# Mutating an antibody against a glutaredoxin family protein

The target is a glutaredoxin family protein from unclassified Porticoccaceae.

Target sequence: MRTAVLYIGTACHLCDFAKKILEPIFESKEWDLKKVNINTSDTLREKYGNSIPVVSFPSGKEKGWPFTESQIRDLVKSEDESIYN

Starting antibody Fv, with heavy and light chains each numbered sequentially: VH: QVQLVESGPGLVQPSQSLSITCTVSGFSLDDSLIHWVRQSPGKGLEWLGVILFENDAFYNAAFISRLSITKDNSKSQVFFKMNSLQPNDTAVYYCDRDDFGPERTVYWGQGTLVTVSA VL: DVLMTQSPLSLPVSLGDQASISCRSSQTNLNKNGNLYFEWYLQKPGQSPKLLIYKVSDREYGVPDRFSGSGSGTDFTLKISRVEAEDLGVYYCFQLWSSTFTFGGGTKLEIK

Structure prediction before any mutation:
Amino acid sequence: MRTAVLYIGTACHLCDFAKKILEPIFESKEWDLKKVNINTSDTLREKYGNSIPVVSFPSGKEKGWPFTESQIRDLVKSEDESIYN
Amino acid sequence: QVQLVESGPGLVQPSQSLSITCTVSGFSLDDSLIHWVRQSPGKGLEWLGVILFENDAFYNAAFISRLSITKDNSKSQVFFKMNSLQPNDTAVYYCDRDDFGPERTVYWGQGTLVTVSA
Amino acid sequence: DVLMTQSPLSLPVSLGDQASISCRSSQTNLNKNGNLYFEWYLQKPGQSPKLLIYKVSDREYGVPDRFSGSGSGTDFTLKISRVEAEDLGVYYCFQLWSSTFTFGGGTKLEIK
Repeated sequence: MRTAVLYIGTACHLCDFAKKILEPIFESKEWDLKKVNINTSDTLREKYGNSIPVVSFPSGKEKGWPFTESQIRDLVKSEDESIYN
Repeated sequence: QVQLVESGPGLVQPSQSLSITCTVSGFSLDDSLIHWVRQSPGKGLEWLGVILFENDAFYNAAFISRLSITKDNSKSQVFFKMNSLQPNDTAVYYCDRDDFGPERTVYWGQGTLVTVSA
Repeated sequence: DVLMTQSPLSLPVSLGDQASISCRSSQTNLNKNGNLYFEWYLQKPGQSPKLLIYKVSDREYGVPDRFSGSGSGTDFTLKISRVEAEDLGVYYCFQLWSSTFTFGGGTKLEIK
């Protein structure tokens, strides 16, 4: 099962919007979506503090807000194709 | 040219439902967030809710039991429905586009006055 | 809900004066990045509200640099270095870090 990471913060409404968009998509594709609160690490806060929510894929590709359902479906498709190649 | 136009009934009787349509042009609802805000003399500006790129909505907790926001992206229309209106729901109702993108741009409709008679 | 309290309610000025408007929240943002979820709007007579400042201090496109925002925690300030006639109207602060977004009660900037 492939894993994407959603970087989030505490009390972050854009992160709530991102979860609402992403969870059904990754569930339907049988991907795991790991949520990581950036406040758990000084390194994560420095890297993502002004850009959350950010979704990160196994290839290293990242997408920050805003993102639509169709953009995310296209990224998942691209990751799947990359694995077979 | 980006435009949002609210169309509502003007006058509503107490206990009735309010329906307002926000019609947009110059952009696609497929990639836009639409918010609803009202403004009244007694309560000022109140954020009511937002509808995301598809039909998922988030609501102000005080309104969640009586408010429904839906849309039809192919018609460029967002639908606001609020039940059980009372006189203190008299306000100007606005829709606005605000995606919270990295280069923030916010567009508001002109608003539509809704009066709830006594 | 987060209550946003603005002061003053009315701010009479002469053109060319500096103006300062305060907004205080009833709760601090628990998320370090939540300081970025604070905004200022201006509503001129007969118009819809218009975004001036987002992320505490970032000016919206087309907003002159005489407008500046600052603050953190529970205390936020909008300053206008030299008030012009086009700046008159009602200023609202707005928080979007809680579960329900809330506006302040407004500050009317008006001529003495």

All structures and binding effects here are computed estimates that experiments would need to confirm.

## Variant 1

Would ordering heavy L52A + light L96Y + light S99F give a better binder than the starting design, our first reference?

Result: No, a far worse one is predicted. In the reference, heavy L52 rests against target F17, K20 and I21, while light L96 and S99 only graze target H13. The variant has no reliable placement on the target. Alanine may leave a cavity, or the new rings may crowd H13; the effects cannot be separated. The reference stays.

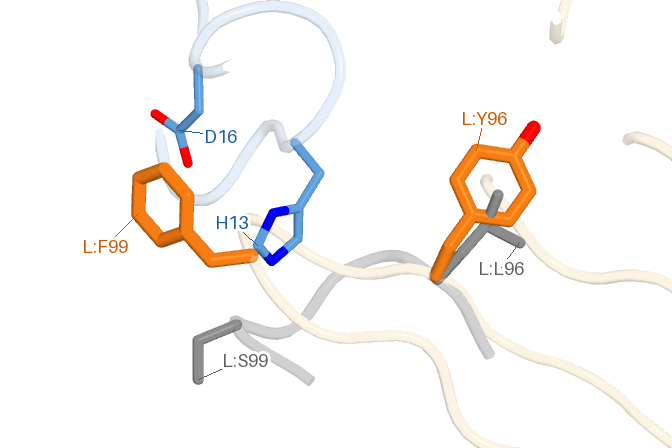
Light S99F and L96Y near target H13 and D16, overlaid on the reference pose, with old side chains gray, new ones orange and target residues blue. These views use one predicted model apiece and draw its polar contacts as dashes; the discussion ignores those that don't recur across predictions.

## Variant 2

With heavy V50N + heavy F53N + light N31Q, would the binder hold the target more firmly?

Result: No, much less firmly, by prediction. Heavy V50 touches target F17, and heavy F53 lies across target I21, W65, F67 and T68. Light N31 brushes target T10, N39 and I52. Two polar amides in place of hydrophobic side chains could explain why no convincing complex emerges, though no single mutation is isolated. None is kept.

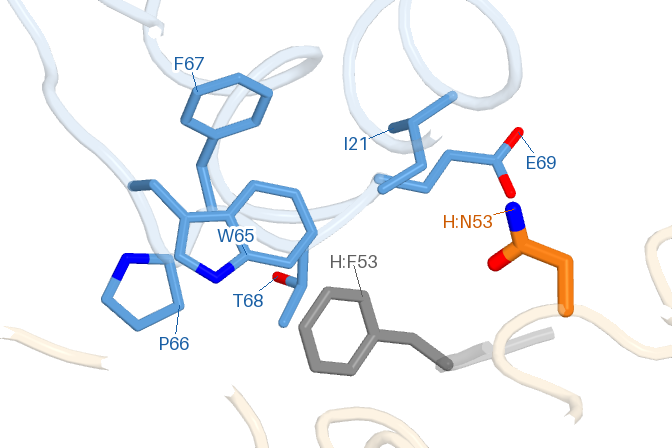
Heavy F53N overlaid on the reference pose, near target I21, W65, F67 and T68.

## Variant 3

Does heavy L52I + heavy D56Y + light L96Q bind more tightly than the reference?

Result: No; predicted binding is far weaker. The mutations reshape heavy L52 beside target F17, remove the acid at heavy D56 beside target K20, and make light L96 polar near target H13. Altered packing or lost charge attraction might contribute, but the variant's position is too uncertain to tell. It is set aside.

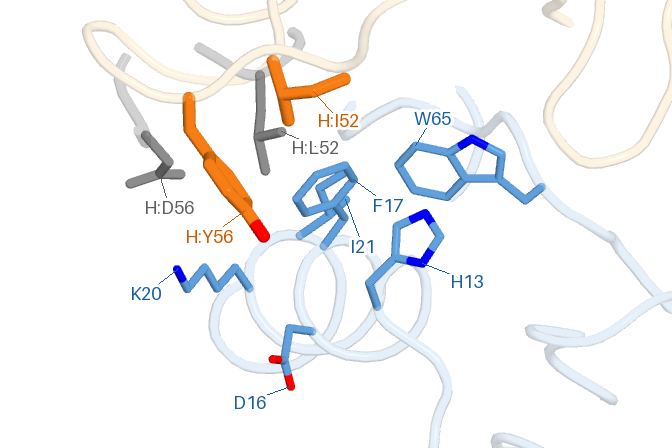
Heavy L52I and D56Y with target D16, F17, K20 and I21.

## Variant 4

True or false: heavy L33I weakens binding.

Result: True, it is predicted to become much weaker. Heavy L33, in CDR-H1, sits against target F17 and W65. Isoleucine is equally large and similarly hydrophobic, yet gives no dependable pose. It branches closer to the backbone, which suggests that shape matters beside these rings. Leucine stays.

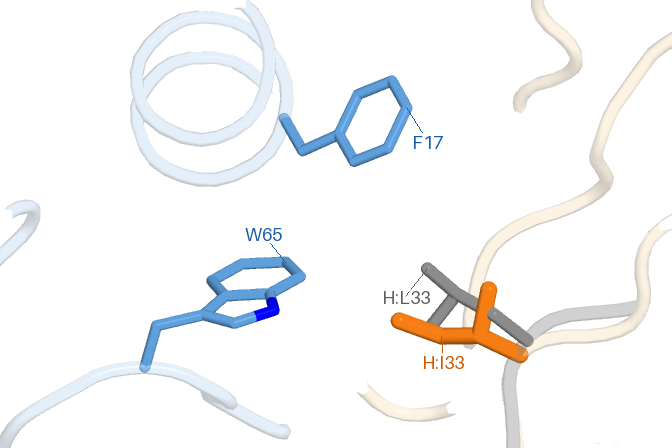
Heavy L33I beside target F17 and W65.

## Variant 5

Would ordering heavy F58T + heavy F100D + light Y37F improve on the reference?

Result: No, the prediction is a far worse binder. Heavy F58 covers target D16, F17 and K20, heavy F100 meets target L14 and F17, and light Y37 touches target C12. The variant cannot be placed with confidence. Losing two rings around F17 while adding a charge there is a plausible cause, although the light mutation may also contribute. All three are dropped.

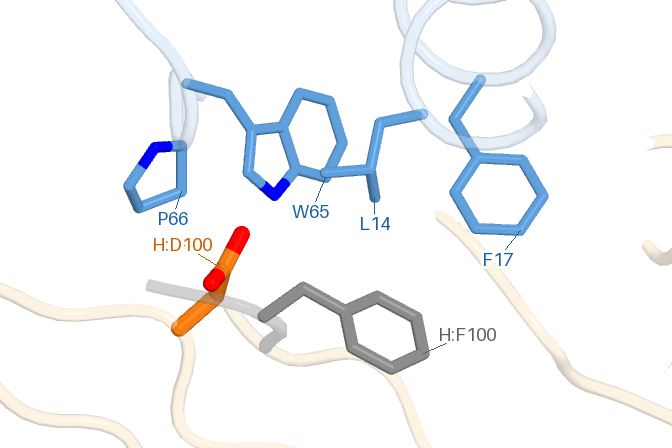
Heavy F100D overlaid on the reference pose, near target L14, F17, W65 and P66.

## Variant 6

Had the binder carried heavy F100V, would its grip be firmer?

Result: No, the modelled grip is far looser. Valine keeps this CDR-H3 position hydrophobic, but no clear binding arrangement remains. It probably cannot supply the broad surface that phenylalanine presents to target L14 and F17. The reference is unchanged.

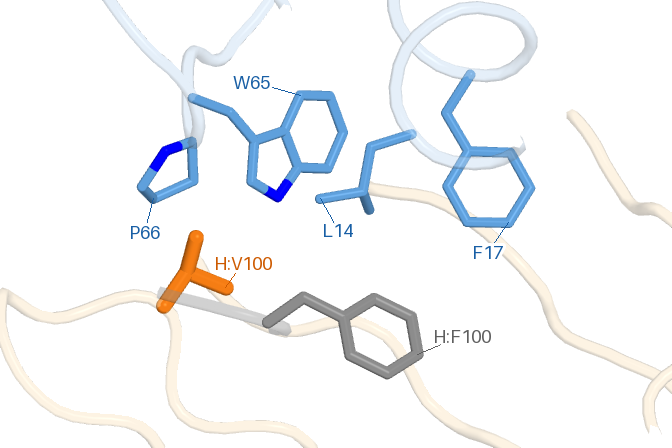
Heavy F100V overlaid on the reference pose, with target L14, F17, W65 and P66.

## Variant 7

Does the heavy L52F variant bind the target more tightly?

Result: No; computed binding is much weaker. A ring might seem a good partner for target F17, but leucine already fits against F17, K20 and I21. The variant finds no trustworthy pose, perhaps because the larger, rigid side chain cannot use the same space. Leucine remains.

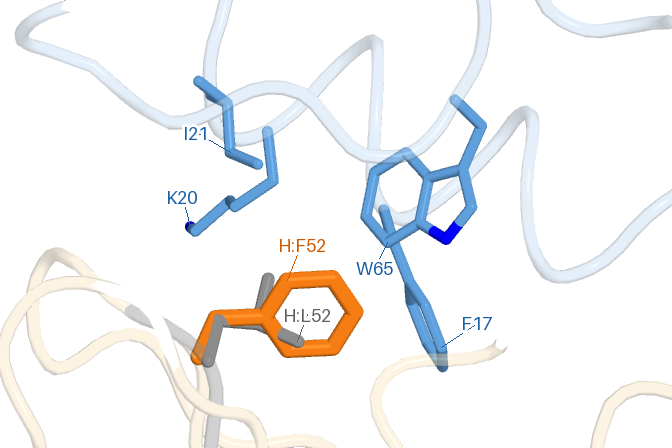
Heavy L52F overlaid on the reference pose, beside target F17, K20, I21 and W65.

## Variant 8

True or false: heavy D99G makes a weaker binder.

Result: True, far weaker in the prediction. Heavy D99 hydrogen-bonds to target W65 through its own backbone, which glycine could also do in principle. Still, the complex becomes uncertain. Removing the side chain may loosen CDR-H3 and misplace both that backbone and neighboring heavy F100. The mutation is discarded.

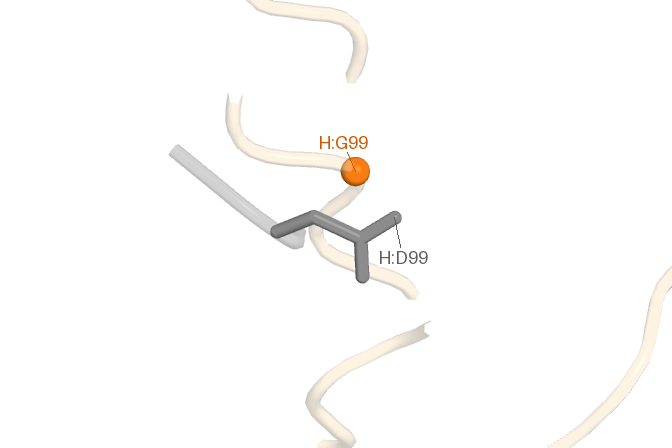
Heavy D99G overlaid on the reference pose, with no target residue close enough to draw.

## Variant 9

Would ordering heavy L52W give a better binder?

Result: No, it is expected to be far worse. Tryptophan brings a still larger ring system to the spot where leucine meets target F17, K20 and I21, and no credible pose results. Together with heavy L52F, this suggests limited room. The reference stands.

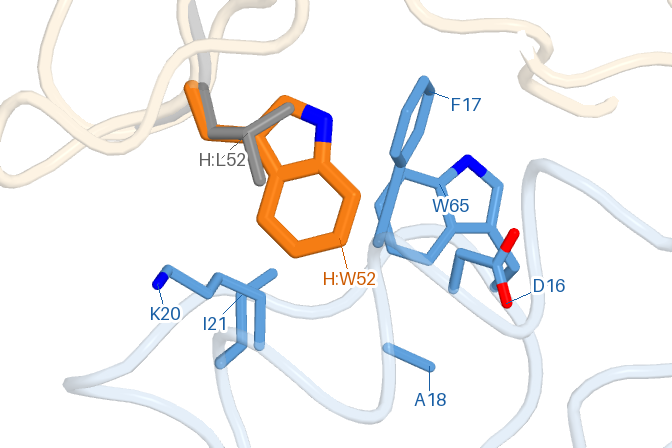
Heavy L52W overlaid on the reference pose, near target F17, K20, I21 and W65.

## Variant 10

With heavy D99E, would the antibody hold on more firmly?

Result: No, it is predicted to hold much less firmly. Glutamate preserves the charge and adds one methylene group, yet the model cannot settle on a complex. The backbone bond to target W65 does not explain this directly. Side-chain length may matter for the loop's shape. Aspartate stays for this round.

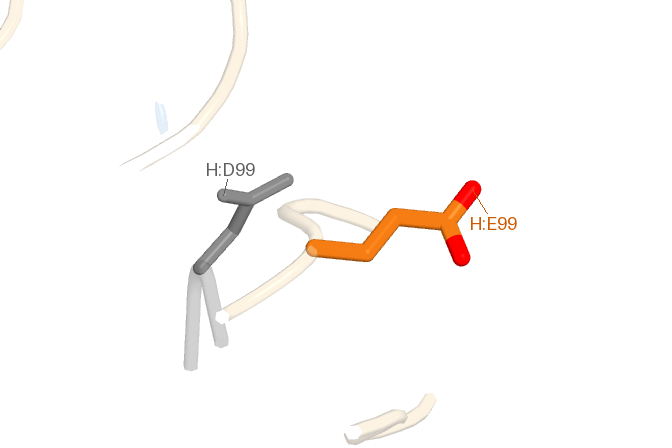
Heavy D99E overlaid on the reference pose, with no target residue near enough to show.

## Variant 11

Does heavy F100L bind more tightly than the reference?

Result: No; modelled binding falls sharply. Leucine is closer in size to phenylalanine than valine is, but it too leaves the pose unresolved. The surface at target L14 and F17 may need a flat aromatic partner. The mutation is not kept.

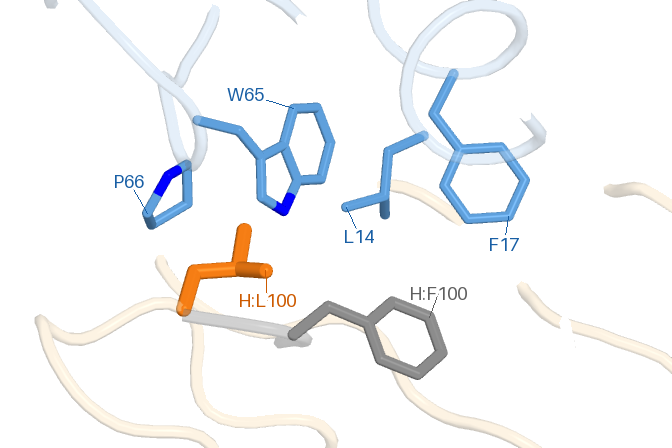
Heavy F100L overlaid on the reference pose, by target L14, F17, W65 and P66.

## Variant 12

True or false: heavy D30N + heavy L52F + light L36N weakens binding.

Result: True, with a large predicted loss. Heavy D30 and light L36 are peripheral, just skimming target T68 and N50, respectively. Heavy L52F already disrupted the modelled complex alone, and adding these two does not restore it. Their own effects remain unknown, and the starting design is still the reference.

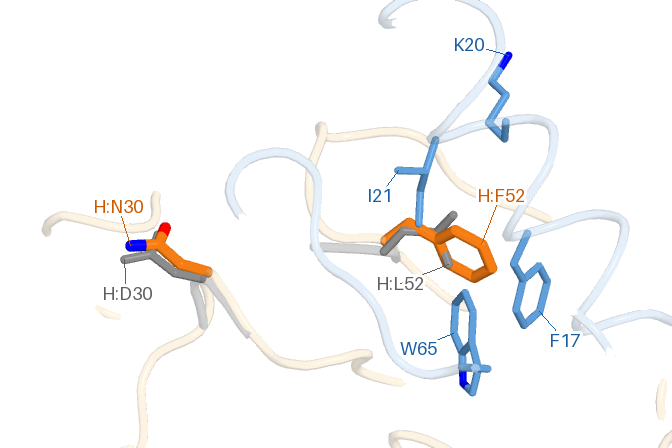
Heavy L52F and D30N overlaid on the reference pose, with target F17, K20, I21 and W65.

## Variant 13

Would ordering light Y37D give a better binder than the reference?

Result: Yes, a better binder is predicted. Light Y37, in CDR-L1, leans on target C12, whereas aspartate makes no lasting target contact. The contacts therefore do not explain the gain. Perhaps removing a bulky ring lets the surrounding loops settle more comfortably. This variant becomes the reference.

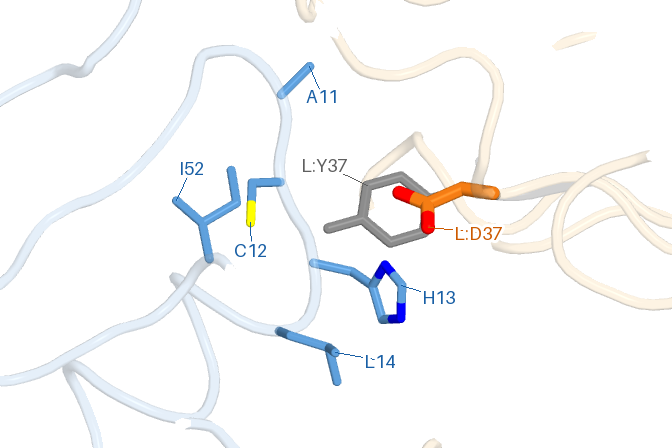
Light Y37D with target A11, C12, H13, L14 and I52.

## Variant 14

With light Y37D in place, would heavy L52F give a firmer hold?

Result: No, the computed hold is far weaker. In this reference, heavy L52 contacts target F17 and I21, and phenylalanine again yields no reliable complex. The light-chain mutation apparently does nothing to make room for a ring here. Only light Y37D carries forward.

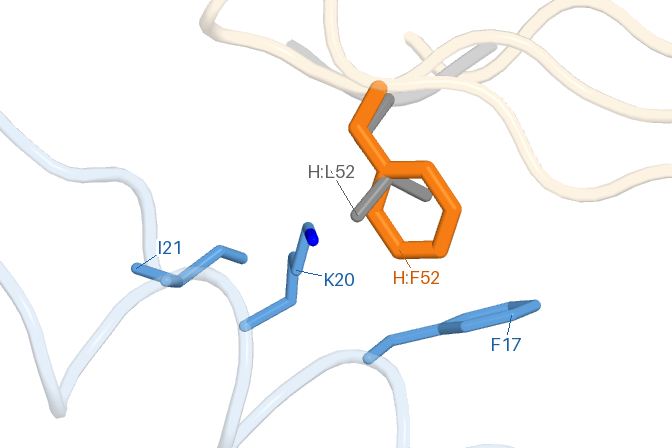
Heavy L52F overlaid on the reference pose, next to target F17, K20 and I21.

## Variant 15

Does adding heavy F100I make the reference bind more tightly?

Result: No; binding is predicted to be much weaker. Replacing the ring against target L14 and F17 again leaves the antibody without a well-defined position. Valine, leucine and isoleucine have each done this alone, so hydrophobicity seems insufficient without phenylalanine's size or shape. The reference holds.

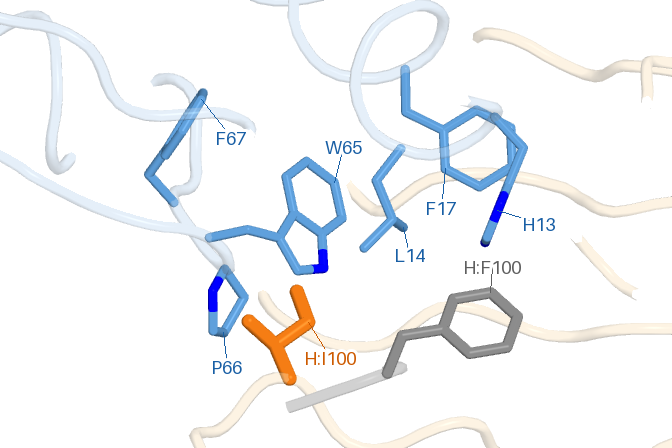
Heavy F100I overlaid on the reference pose, near target L14, F17, W65 and P66.

## Variant 16

True or false: heavy D99N + light K32D + light S99T makes a weaker binder.

Result: False, it is predicted to become stronger. Heavy N99 keeps the backbone hydrogen bond to target W65. Unlike glycine or glutamate, asparagine closely matches aspartate's shape, which may preserve the loop.

Light K32 only brushed target N39 and R45, while D32 sits against N39. The swap also removes a positive charge that lay close to R45 in the starting design, possibly easing repulsion. Neither serine nor threonine at light 99 contacts the target steadily. No one mutation can be credited, and all three join light Y37D in the new reference.

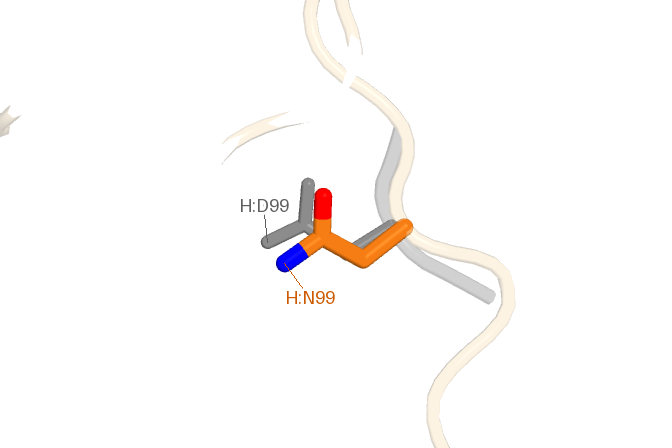
Heavy D99N, with no target residue close enough to appear.

## Variant 17

Would ordering heavy F58L improve on this reference?

Result: No, a far worse binder is predicted. Heavy F58 spans target D16, F17 and K20 along a helix, and with leucine no convincing pose is found. The smaller, nonplanar side chain probably cannot cover that stretch. Phenylalanine stays.

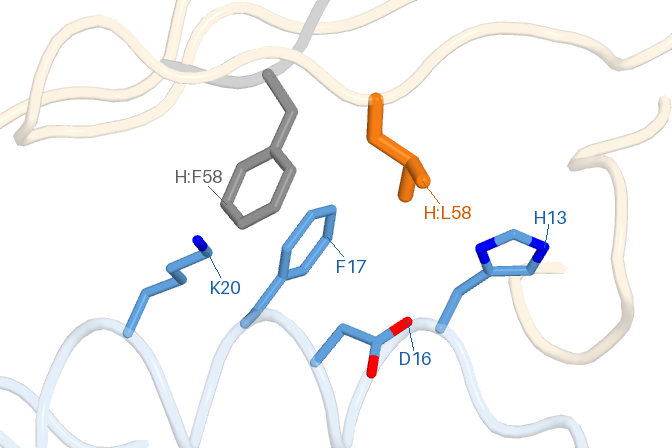
Heavy F58L with target H13, D16, F17 and K20.

## What this target wants

The best design by prediction is variant 16, carrying heavy D99N + light K32D + light Y37D + light S99T. It ranks above the start, and its interface is modelled with confidence.

Final sequence: VH: QVQLVESGPGLVQPSQSLSITCTVSGFSLDDSLIHWVRQSPGKGLEWLGVILFENDAFYNAAFISRLSITKDNSKSQVFFKMNSLQPNDTAVYYCDRDNFGPERTVYWGQGTLVTVSA VL: DVLMTQSPLSLPVSLGDQASISCRSSQTNLNDNGNLDFEWYLQKPGQSPKLLIYKVSDREYGVPDRFSGSGSGTDFTLKISRVEAEDLGVYYCFQLWSTTFTFGGGTKLEIK

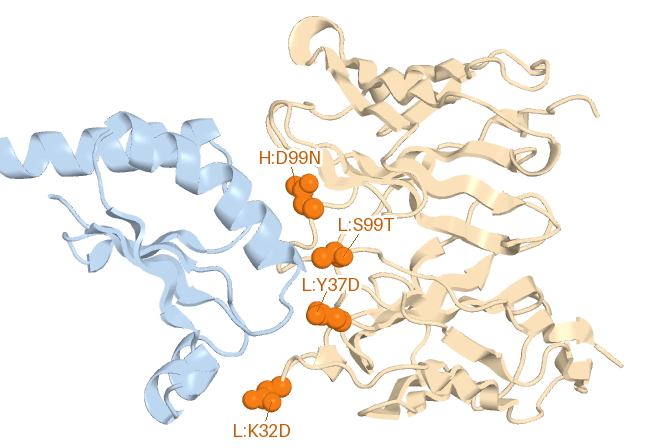
The final complex, with the target pale blue, the binder pale orange and side chains that differ from the start as orange spheres.

The predictions favor a closely fitted hydrophobic core. Heavy L33, V50, L52 and F58 surround target F17, heavy F100 meets target L14, and heavy F53 covers target I21, W65, F67 and T68. Single mutations support leucine at heavy 33 and 52 and phenylalanine at heavy 58 and 100. Heavy V50 and F53 were changed only together, so the case for keeping each is less direct.

Around this core, the predictions favor short polar side chains: aspartate at light 37 and, as part of a combined gain, aspartate at light 32 and asparagine at heavy 99, whose backbone bonds to target W65. In the final model, light N31 and N33 hydrogen-bond to the backbone of target T10 and G49, while light F101 and the backbone of light L96 engage target H13. Heavy E54 forms a salt bridge with target R73, although it and heavy D56 lie near the like-charged target E69.

The predictions argue against larger rings at heavy 52, isoleucine at heavy 33, aliphatic replacements at heavy 58 or 100, and glycine or glutamate at heavy 99. In this core, even a conservative substitution can carry a large predicted cost.